How do you grip a protein surface where oily side chains sit right beside positive charges? At this site on a bacterial restriction endonuclease, a binder has to cover a phenylalanine, accommodate nearby lysines and an arginine, and offer hydrogen bonds to the backbone of a strand.

The target sequence: MKPLLQVRSINTDSLLDKIIEAIESVECKSYFSDHIGKSQSDQKEIVSRFQKAVCFSLANKITTAKWQLEYLPSTNARDSIDIFGQTESSVIAIELDKHRADQVAKKFVSRVAILPNTKVYFVSLCYPGTANMSKPETVKYFGYCSNLAQRMGNDYAGFSIE

The starting design, an 83-residue minibinder: NKMFDKLKGYLEDFILDRYLKLRGLGNDDDASNEFKKDSKLMYKYIKALKESVESKGLSEKEKDKAFKKALKEAKKQAKKLEQ

The two are predicted to dock like this:
């Protein structure tokens, strides 16, 4: 079980290719095969460990970036970016969510609005949630985020975990 | 193999936590250098271990036991380093 790329921005970009390759290489089975039946505390621990596994893969593949977890873009920000990378000329923001189209869209807009005035690589990485959550609707919103990123001169990728 | 993935994940978490700690202390060059060195050693170790276990013609349950033993040893060594 590995993250499946559902949508990417159409521009040719070697850093986006490396980001995608790093995320696609992460084994997910030990995290998401039966996590929904566990306590909320256990689910949070599982997602936290998965976040670290994704960050490790990115740090290993993209050695020219400096990496942080739970990054706060400003002193007044209440919400952190799950995985944050900084290169000489760009930033990389990875957000982990359940299949919730509203949260995917909200985070894309709010994070891109407050990140530094530099090129942004934004990734939505969605893992299984409850039956009320729609993967097809979430993937549709990946498309919207990709279109907006392209208009802003940024790049985007949206991943699902089955 | 499920238990192999757990061993790999544990080692990756340990290496990443050291990287993030060094970055938090302002030691970015040390953090990057230690991460590269630790990552290379870890991959070399787990590759050799996986090949050794798979060459023995073991059942999947026996392979899990071998990787579980390696995970317990890794946790033991990590605790010694933290003291």
């Amino acid at each position: 079980m590995k993250p499946l790329l559902q949508v990417r921005s159409i521009n040719t970009d070697s850093l986006l290719d490396k980001i995608i390759e790093a995320i696609e290489s992460v084994e997910c089975k030990s995290y998401f095969s039966d996590h929904i039946g566990k306590s909320q505390s256990d689910q949070k621990e599982i997602v936290s460990r998965f976040q670290k596994a994704v960050c490790f893969s990115l740090a290993n593949k993209i050695t020219t970036a400096k990496w942080q977890l739970e990054y706060l873009p400003s002193t007044n920000a209440r919400d952190s970016i799950d995985i944050f990378g900084q290169t000489e000329s760009s930033v990389i923001a990875i957000e982990l969510d359940k299949h919730r189209a509203d949260q995917v869209a909200k985070k894309f807009v709010s994070r891109v609005a407050i990140l530094p005035n530099t090129k942004v690589y934004f990734v939505s990485l969605c893992y299984p949630g409850t039956a009320n959550m729609s993967k097809p609707e979430t993937v549709k919103y990946f498309g919207y985020c990709s279109n907006l990123a392209q208009r802003m001169g940024n790049d985007y990728a949206g991943f699902s975990i089955e | 193999n499920k238990m192999f993935d757990k061993l790999k994940g544990y080692l990756e978490d340990f290496i990443l936590d050291r990287y993030l700690k060094l970055r938090g202390l302002g030691n970015d060059d040390d953090a990057s250098n230690e991460f590269k060195k630790d990552s290379k050693l870890m991959y070399k170790y787990i590759k050799a271990l996986k090949e050794s276990v798979e060459s023995k013609g073991l059942s999947e349950k026996e392979k899990d036991k071998a990787f579980k033993k390696a995970l317990k040893e890794a946790k033991k060594q990590a605790k010694k380093l933290e003291q």

Every structure and binding outcome here comes from computation, not from experiment.

Two binder helices meet the target. Helix 1 runs past the target's helical residues K52, C55 and F56 and reaches the strand from K66 to L69, while helix 2 also leans on F56 and its neighbors. In each round, a script applies one or more mutations to the best design so far.

Problem: Is the effect of L16D on affinity positive, negative, or null?

Solution: Strongly negative, in the prediction. L16, in binder helix 1, rests against target K52 and C55, and with aspartate there, no reliable complex emerges. Although an acid might pair with the lysine, the cost of burying its charge probably dominates.

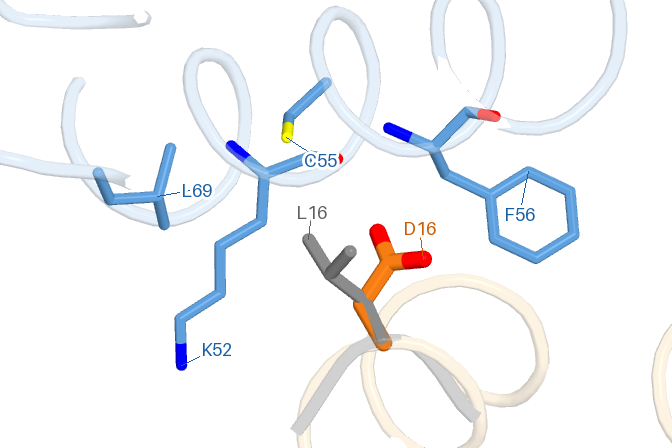
Binder mutation L16D overlaid on the earlier pose, with the old side chain gray, the new one orange, and target K52, C55, F56 and L69 blue. Only one of the repeated predictions is pictured each time, with dashes for its possible hydrogen bonds; the text goes by what most predictions agree on, which may be fewer bonds.

Problem: What is the verdict on R23H, F35Y and Y43L together?

Solution: Highly detrimental to predicted binding. Binder R23 touches target K66 and hydrogen-bonds to the backbone of W67, while F35 and Y43, in helix 2, help cover target F56. The variant has no dependable placement, and the blame cannot be divided among its mutations.

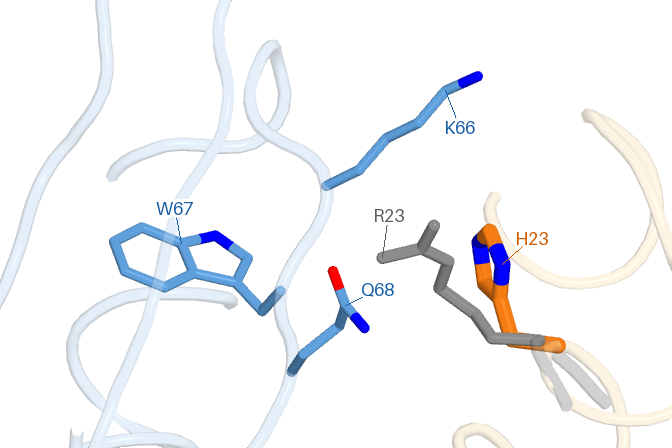
R23H overlaid on the earlier pose, beside target K66, W67 and Q68.

Problem: What consequence does E12K have for binding?

Solution: Predicted binding becomes much weaker. E12 in helix 1 lies against target F56, and the lysine variant finds no convincing fit. Reversing the charge may be unwelcome near a target helix that already carries R49 and K52.

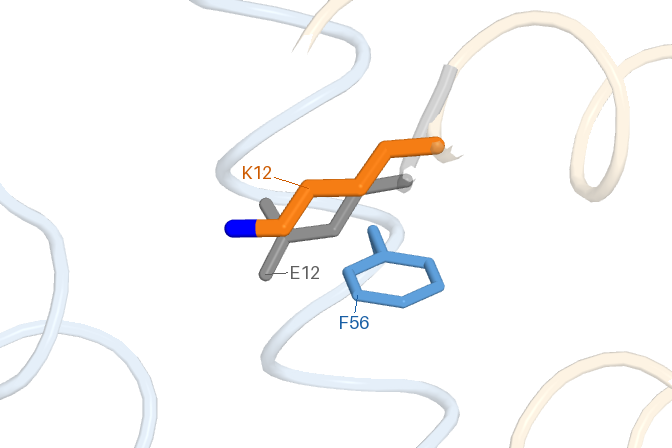
E12K next to target F56.

Problem: Does Y19W raise affinity, lower it, or leave it alone?

Solution: It lowers computed affinity sharply. Binder Y19 nestles against target W67 and hydrogen-bonds to its backbone, whereas tryptophan leaves the binding mode uncertain. The larger ring, which lacks tyrosine's hydroxyl, probably cannot reproduce that geometry.

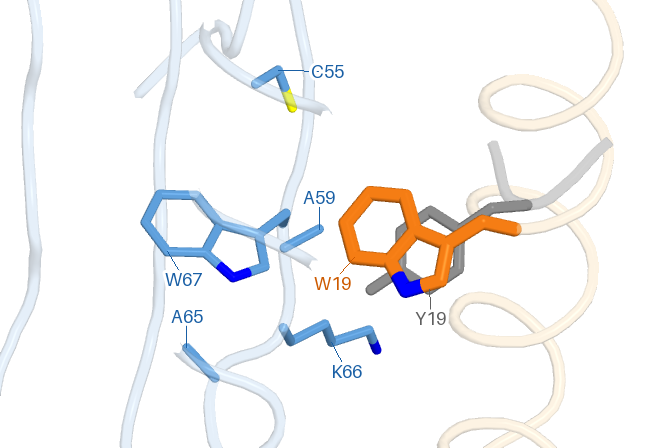
Y19W among target C55, A59, A65, K66 and W67.

Problem: What is the verdict on Y43N?

Solution: About neutral for predicted binding, so the starting design stays. Asparagine gives up the tyrosine's contact with target F56, and binder S39 loses its hydrogen bond to target N60. These helix 2 interactions appear dispensable, perhaps because other residues still cover F56.

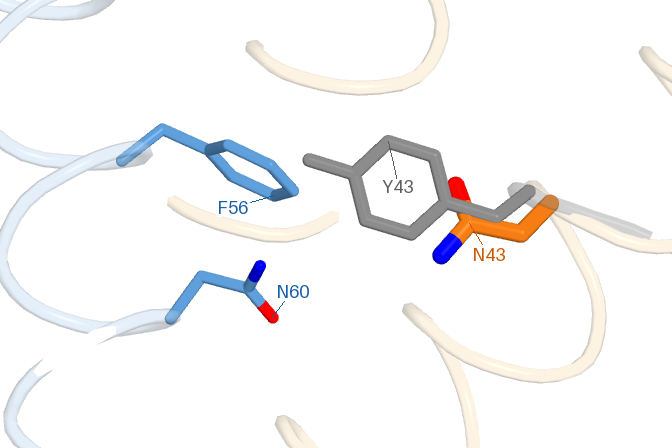
Y43N with target F56 and N60.

Problem: What happens to binding with I15V, R23N and E54D?

Solution: It is predicted to weaken greatly. Yet binder V15 still touches target F56, N23 keeps the contact with target K66 and the backbone hydrogen bond to W67, and binder position 54 stays off the interface. Elsewhere, binder D13 gains a salt bridge to target R49, while S39 loses its bond to target N60. That bond also vanishes in the neutral Y43N round, so the contacts do not explain this drop.

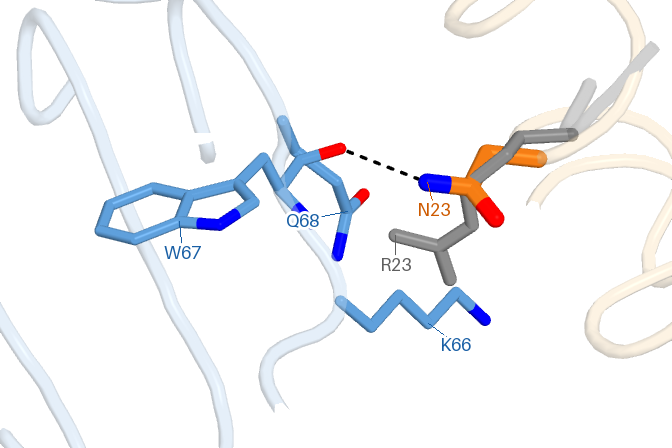
R23N beside target K66, W67 and Q68.

Problem: Is the combined effect of E12W, L16I and K36P positive, negative, or null?

Solution: Very negative for modelled affinity. Originally, binder E12 meets target F56, L16 meets K52 and C55, and K36 meets T63; the variant cannot be placed with confidence. Proline may disrupt helix 2, but this round cannot separate that from the other changes.

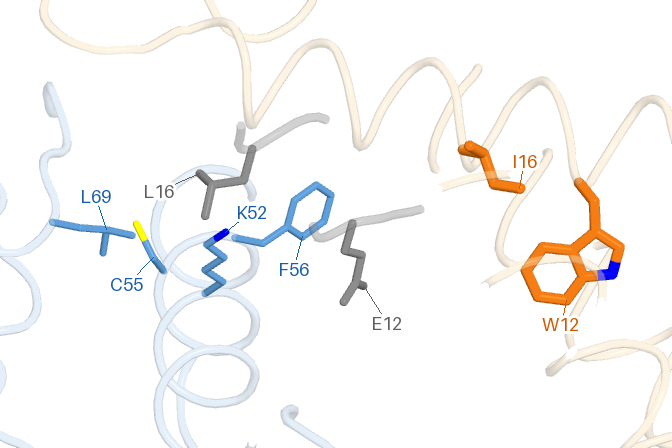
L16I and E12W overlaid on the earlier pose, near target K52, C55, F56 and L69.

Problem: How should we judge D13Y, L16W and S39L?

Solution: As severely detrimental to predicted binding. Binder D13 and L16 both sit against target K52, and S39 hydrogen-bonds to target N60. With all three enlarged, no clear bound arrangement appears. Crowding is a plausible cause, though no single mutation is isolated.

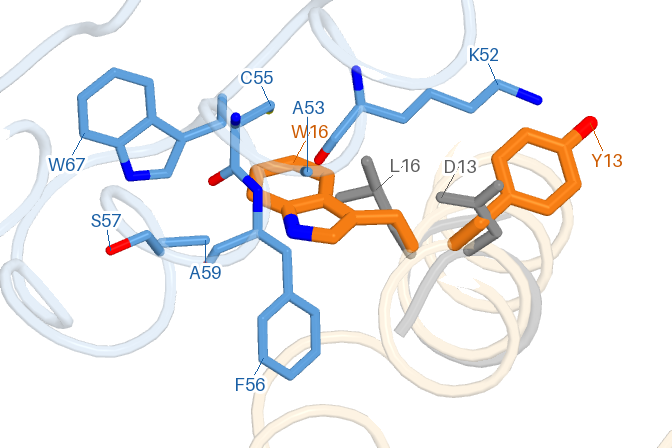
L16W and D13Y overlaid on the earlier pose, with target residues including K52, C55, F56 and W67.

Problem: What do E12T, D13S and S39N do to binding?

Solution: Expected binding becomes far weaker. The original residues contact target F56, K52 and N60, respectively, and their replacements yield no trustworthy complex. Removing two acids from helix 1 may reduce attraction to this positive patch, although S39N could also contribute.

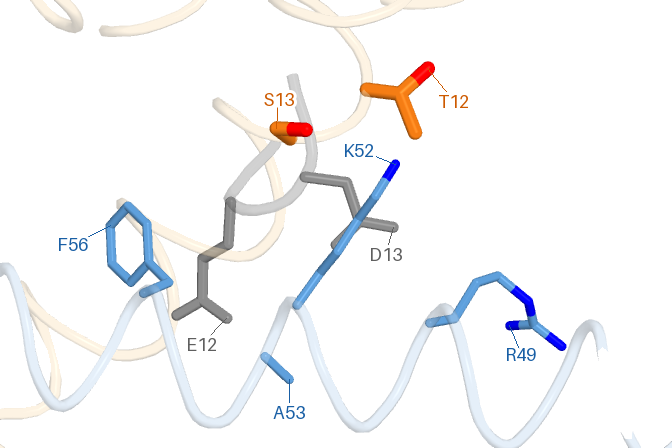
E12T and D13S overlaid on the earlier pose, facing target R49, K52, A53 and F56.

Problem: Does L16E help affinity, hurt it, or make no difference?

Solution: It hurts predicted affinity badly. Leucine's packing against target K52 and C55 gives way to an unresolved fit. Glutamate reaches farther than aspartate and fares similarly, suggesting that the trouble is a charge in a spot suited to hydrocarbon.

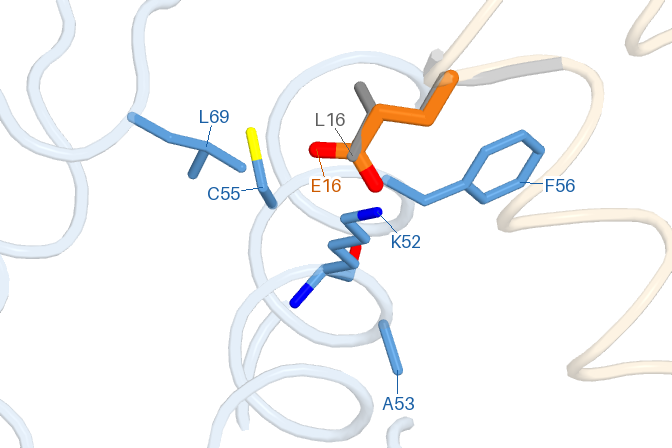
L16E overlaid on the earlier pose, among target K52, A53, C55, F56 and L69.

Problem: What is the verdict on K2L?

Solution: Beneficial for predicted binding, and this becomes the best design so far. Near the start of helix 1, lysine makes no lasting contact with the target, but leucine settles against target K29 and S30. Binder D13 also gains a salt bridge to target K52. Leucine probably extends the interface while removing a charge that K29 would repel.

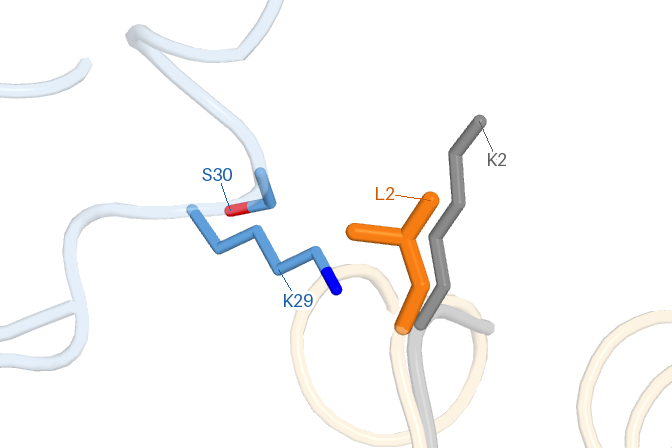
K2L beside target K29 and S30.

Problem: With K2L in place, what consequence does L16V have?

Solution: Predicted binding becomes stronger, and the mutation is kept. In this background, leucine touches target K52, C55 and F56, and valine does the same. Around it, binder D13 and D17 gain packing against target K52, and S39 against F56. The smaller, still nonpolar side chain may let its neighbors sit closer.

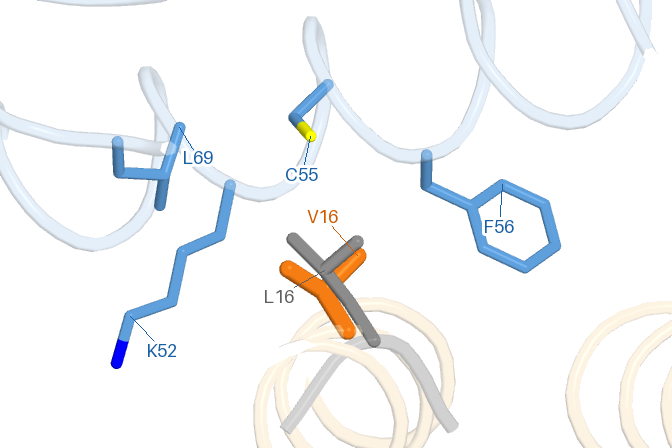
L16V among target K52, C55, F56 and L69.

Problem: Is the effect of L20Q positive, negative, or null?

Solution: Heavily negative for computed affinity. L20 in helix 1 lies against Q68 and L69 on the target strand, and the glutamine variant has no well-defined docking. A polar amide there probably sheds water without finding compensating hydrogen bonds.

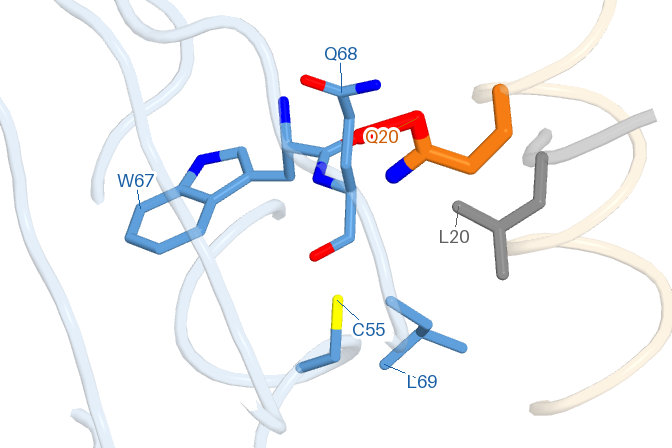
L20Q near target C55, W67, Q68 and L69.

Problem: What is the verdict on D13E, K37E and V53I?

Solution: Beneficial in the prediction, so all three are carried forward. Binder D13 touches and forms a salt bridge with target K52. The longer E13 still touches K52, but now lies against R49, forms its salt bridge there, and hydrogen-bonds to target Y31. Binder positions 37 and 53, in helix 2, make no persistent target contact before or after. Glutamate's reach is a tempting explanation, but D13E is not tested alone.

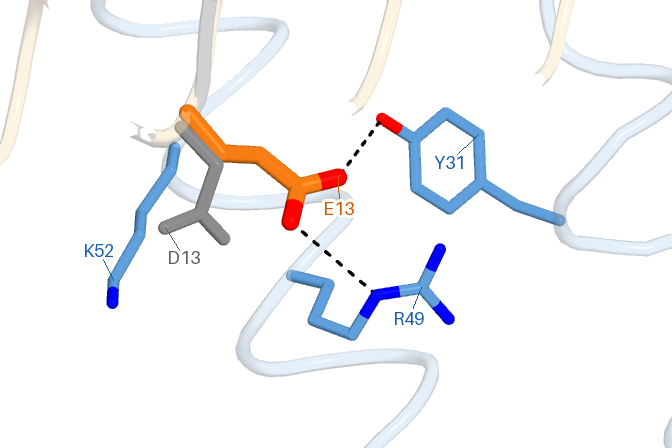
D13E with target Y31, R49 and K52.

Problem: What does L20M mean for binding?

Solution: Predicted binding is essentially unchanged, and leucine stays. Methionine preserves the contacts with target Q68 and L69 and also reaches W67, without a clear benefit. Set beside L20Q, this suggests that nonpolar character matters more here than exact shape.

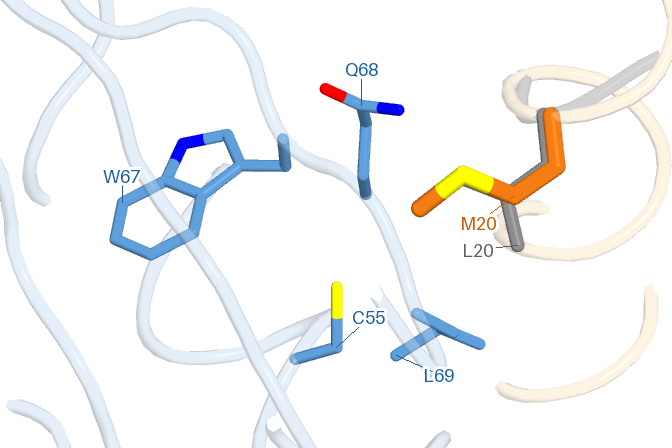
L20M near target C55, W67, Q68 and L69.

The best design overall carries K2L, D13E, L16V, K37E and V53I. It is predicted to bind far better than the starting design, with a confidently modelled interface.

Its sequence: NLMFDKLKGYLEEFIVDRYLKLRGLGNDDDASNEFKEDSKLMYKYIKALKESIESKGLSEKEKDKAFKKALKEAKKQAKKLEQ

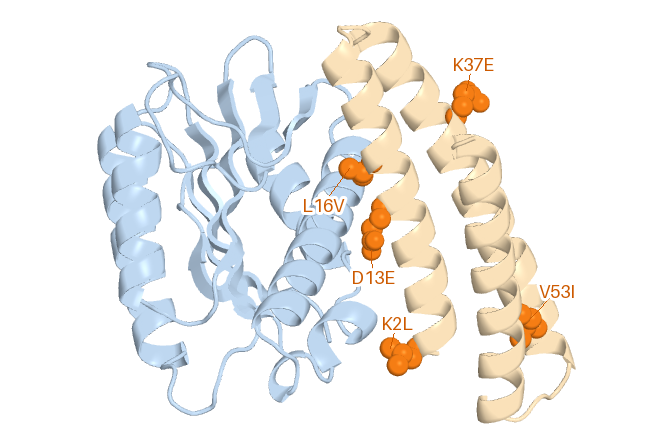
The final complex, with the target pale blue, the binder pale orange, and side chains that differ from the start as orange spheres.

So what does this target want? The predictions favor a largely nonpolar cover over target F56, supplied by binder I15, V16, F35 and M42, with E12, S39 and Y43 alongside. Position 43 tolerates asparagine, but position 16 is choosier: valine beats leucine, and both acids do badly. Isoleucine and tryptophan at 16 appear only in losing combinations, so their own effects remain unknown.

Along the target strand, the predictions favor tyrosine at binder position 19, bonded to the backbone of target W67, and leucine or methionine at 20. Binder R23 bonds to that same backbone and is sensible to retain, though it is never changed alone. Toward target K29 and S30, leucine at binder position 2 is preferred to lysine.

Near the target's R49 and K52, the favored design presents an acidic face of E12, E13 and D17. The changes to avoid, by these predictions, are lysine at 12, an acid at 16, tryptophan at 19 and glutamine at 20. Place the acids where they can reach the target's positive charges, and keep the packed positions beside them nonpolar.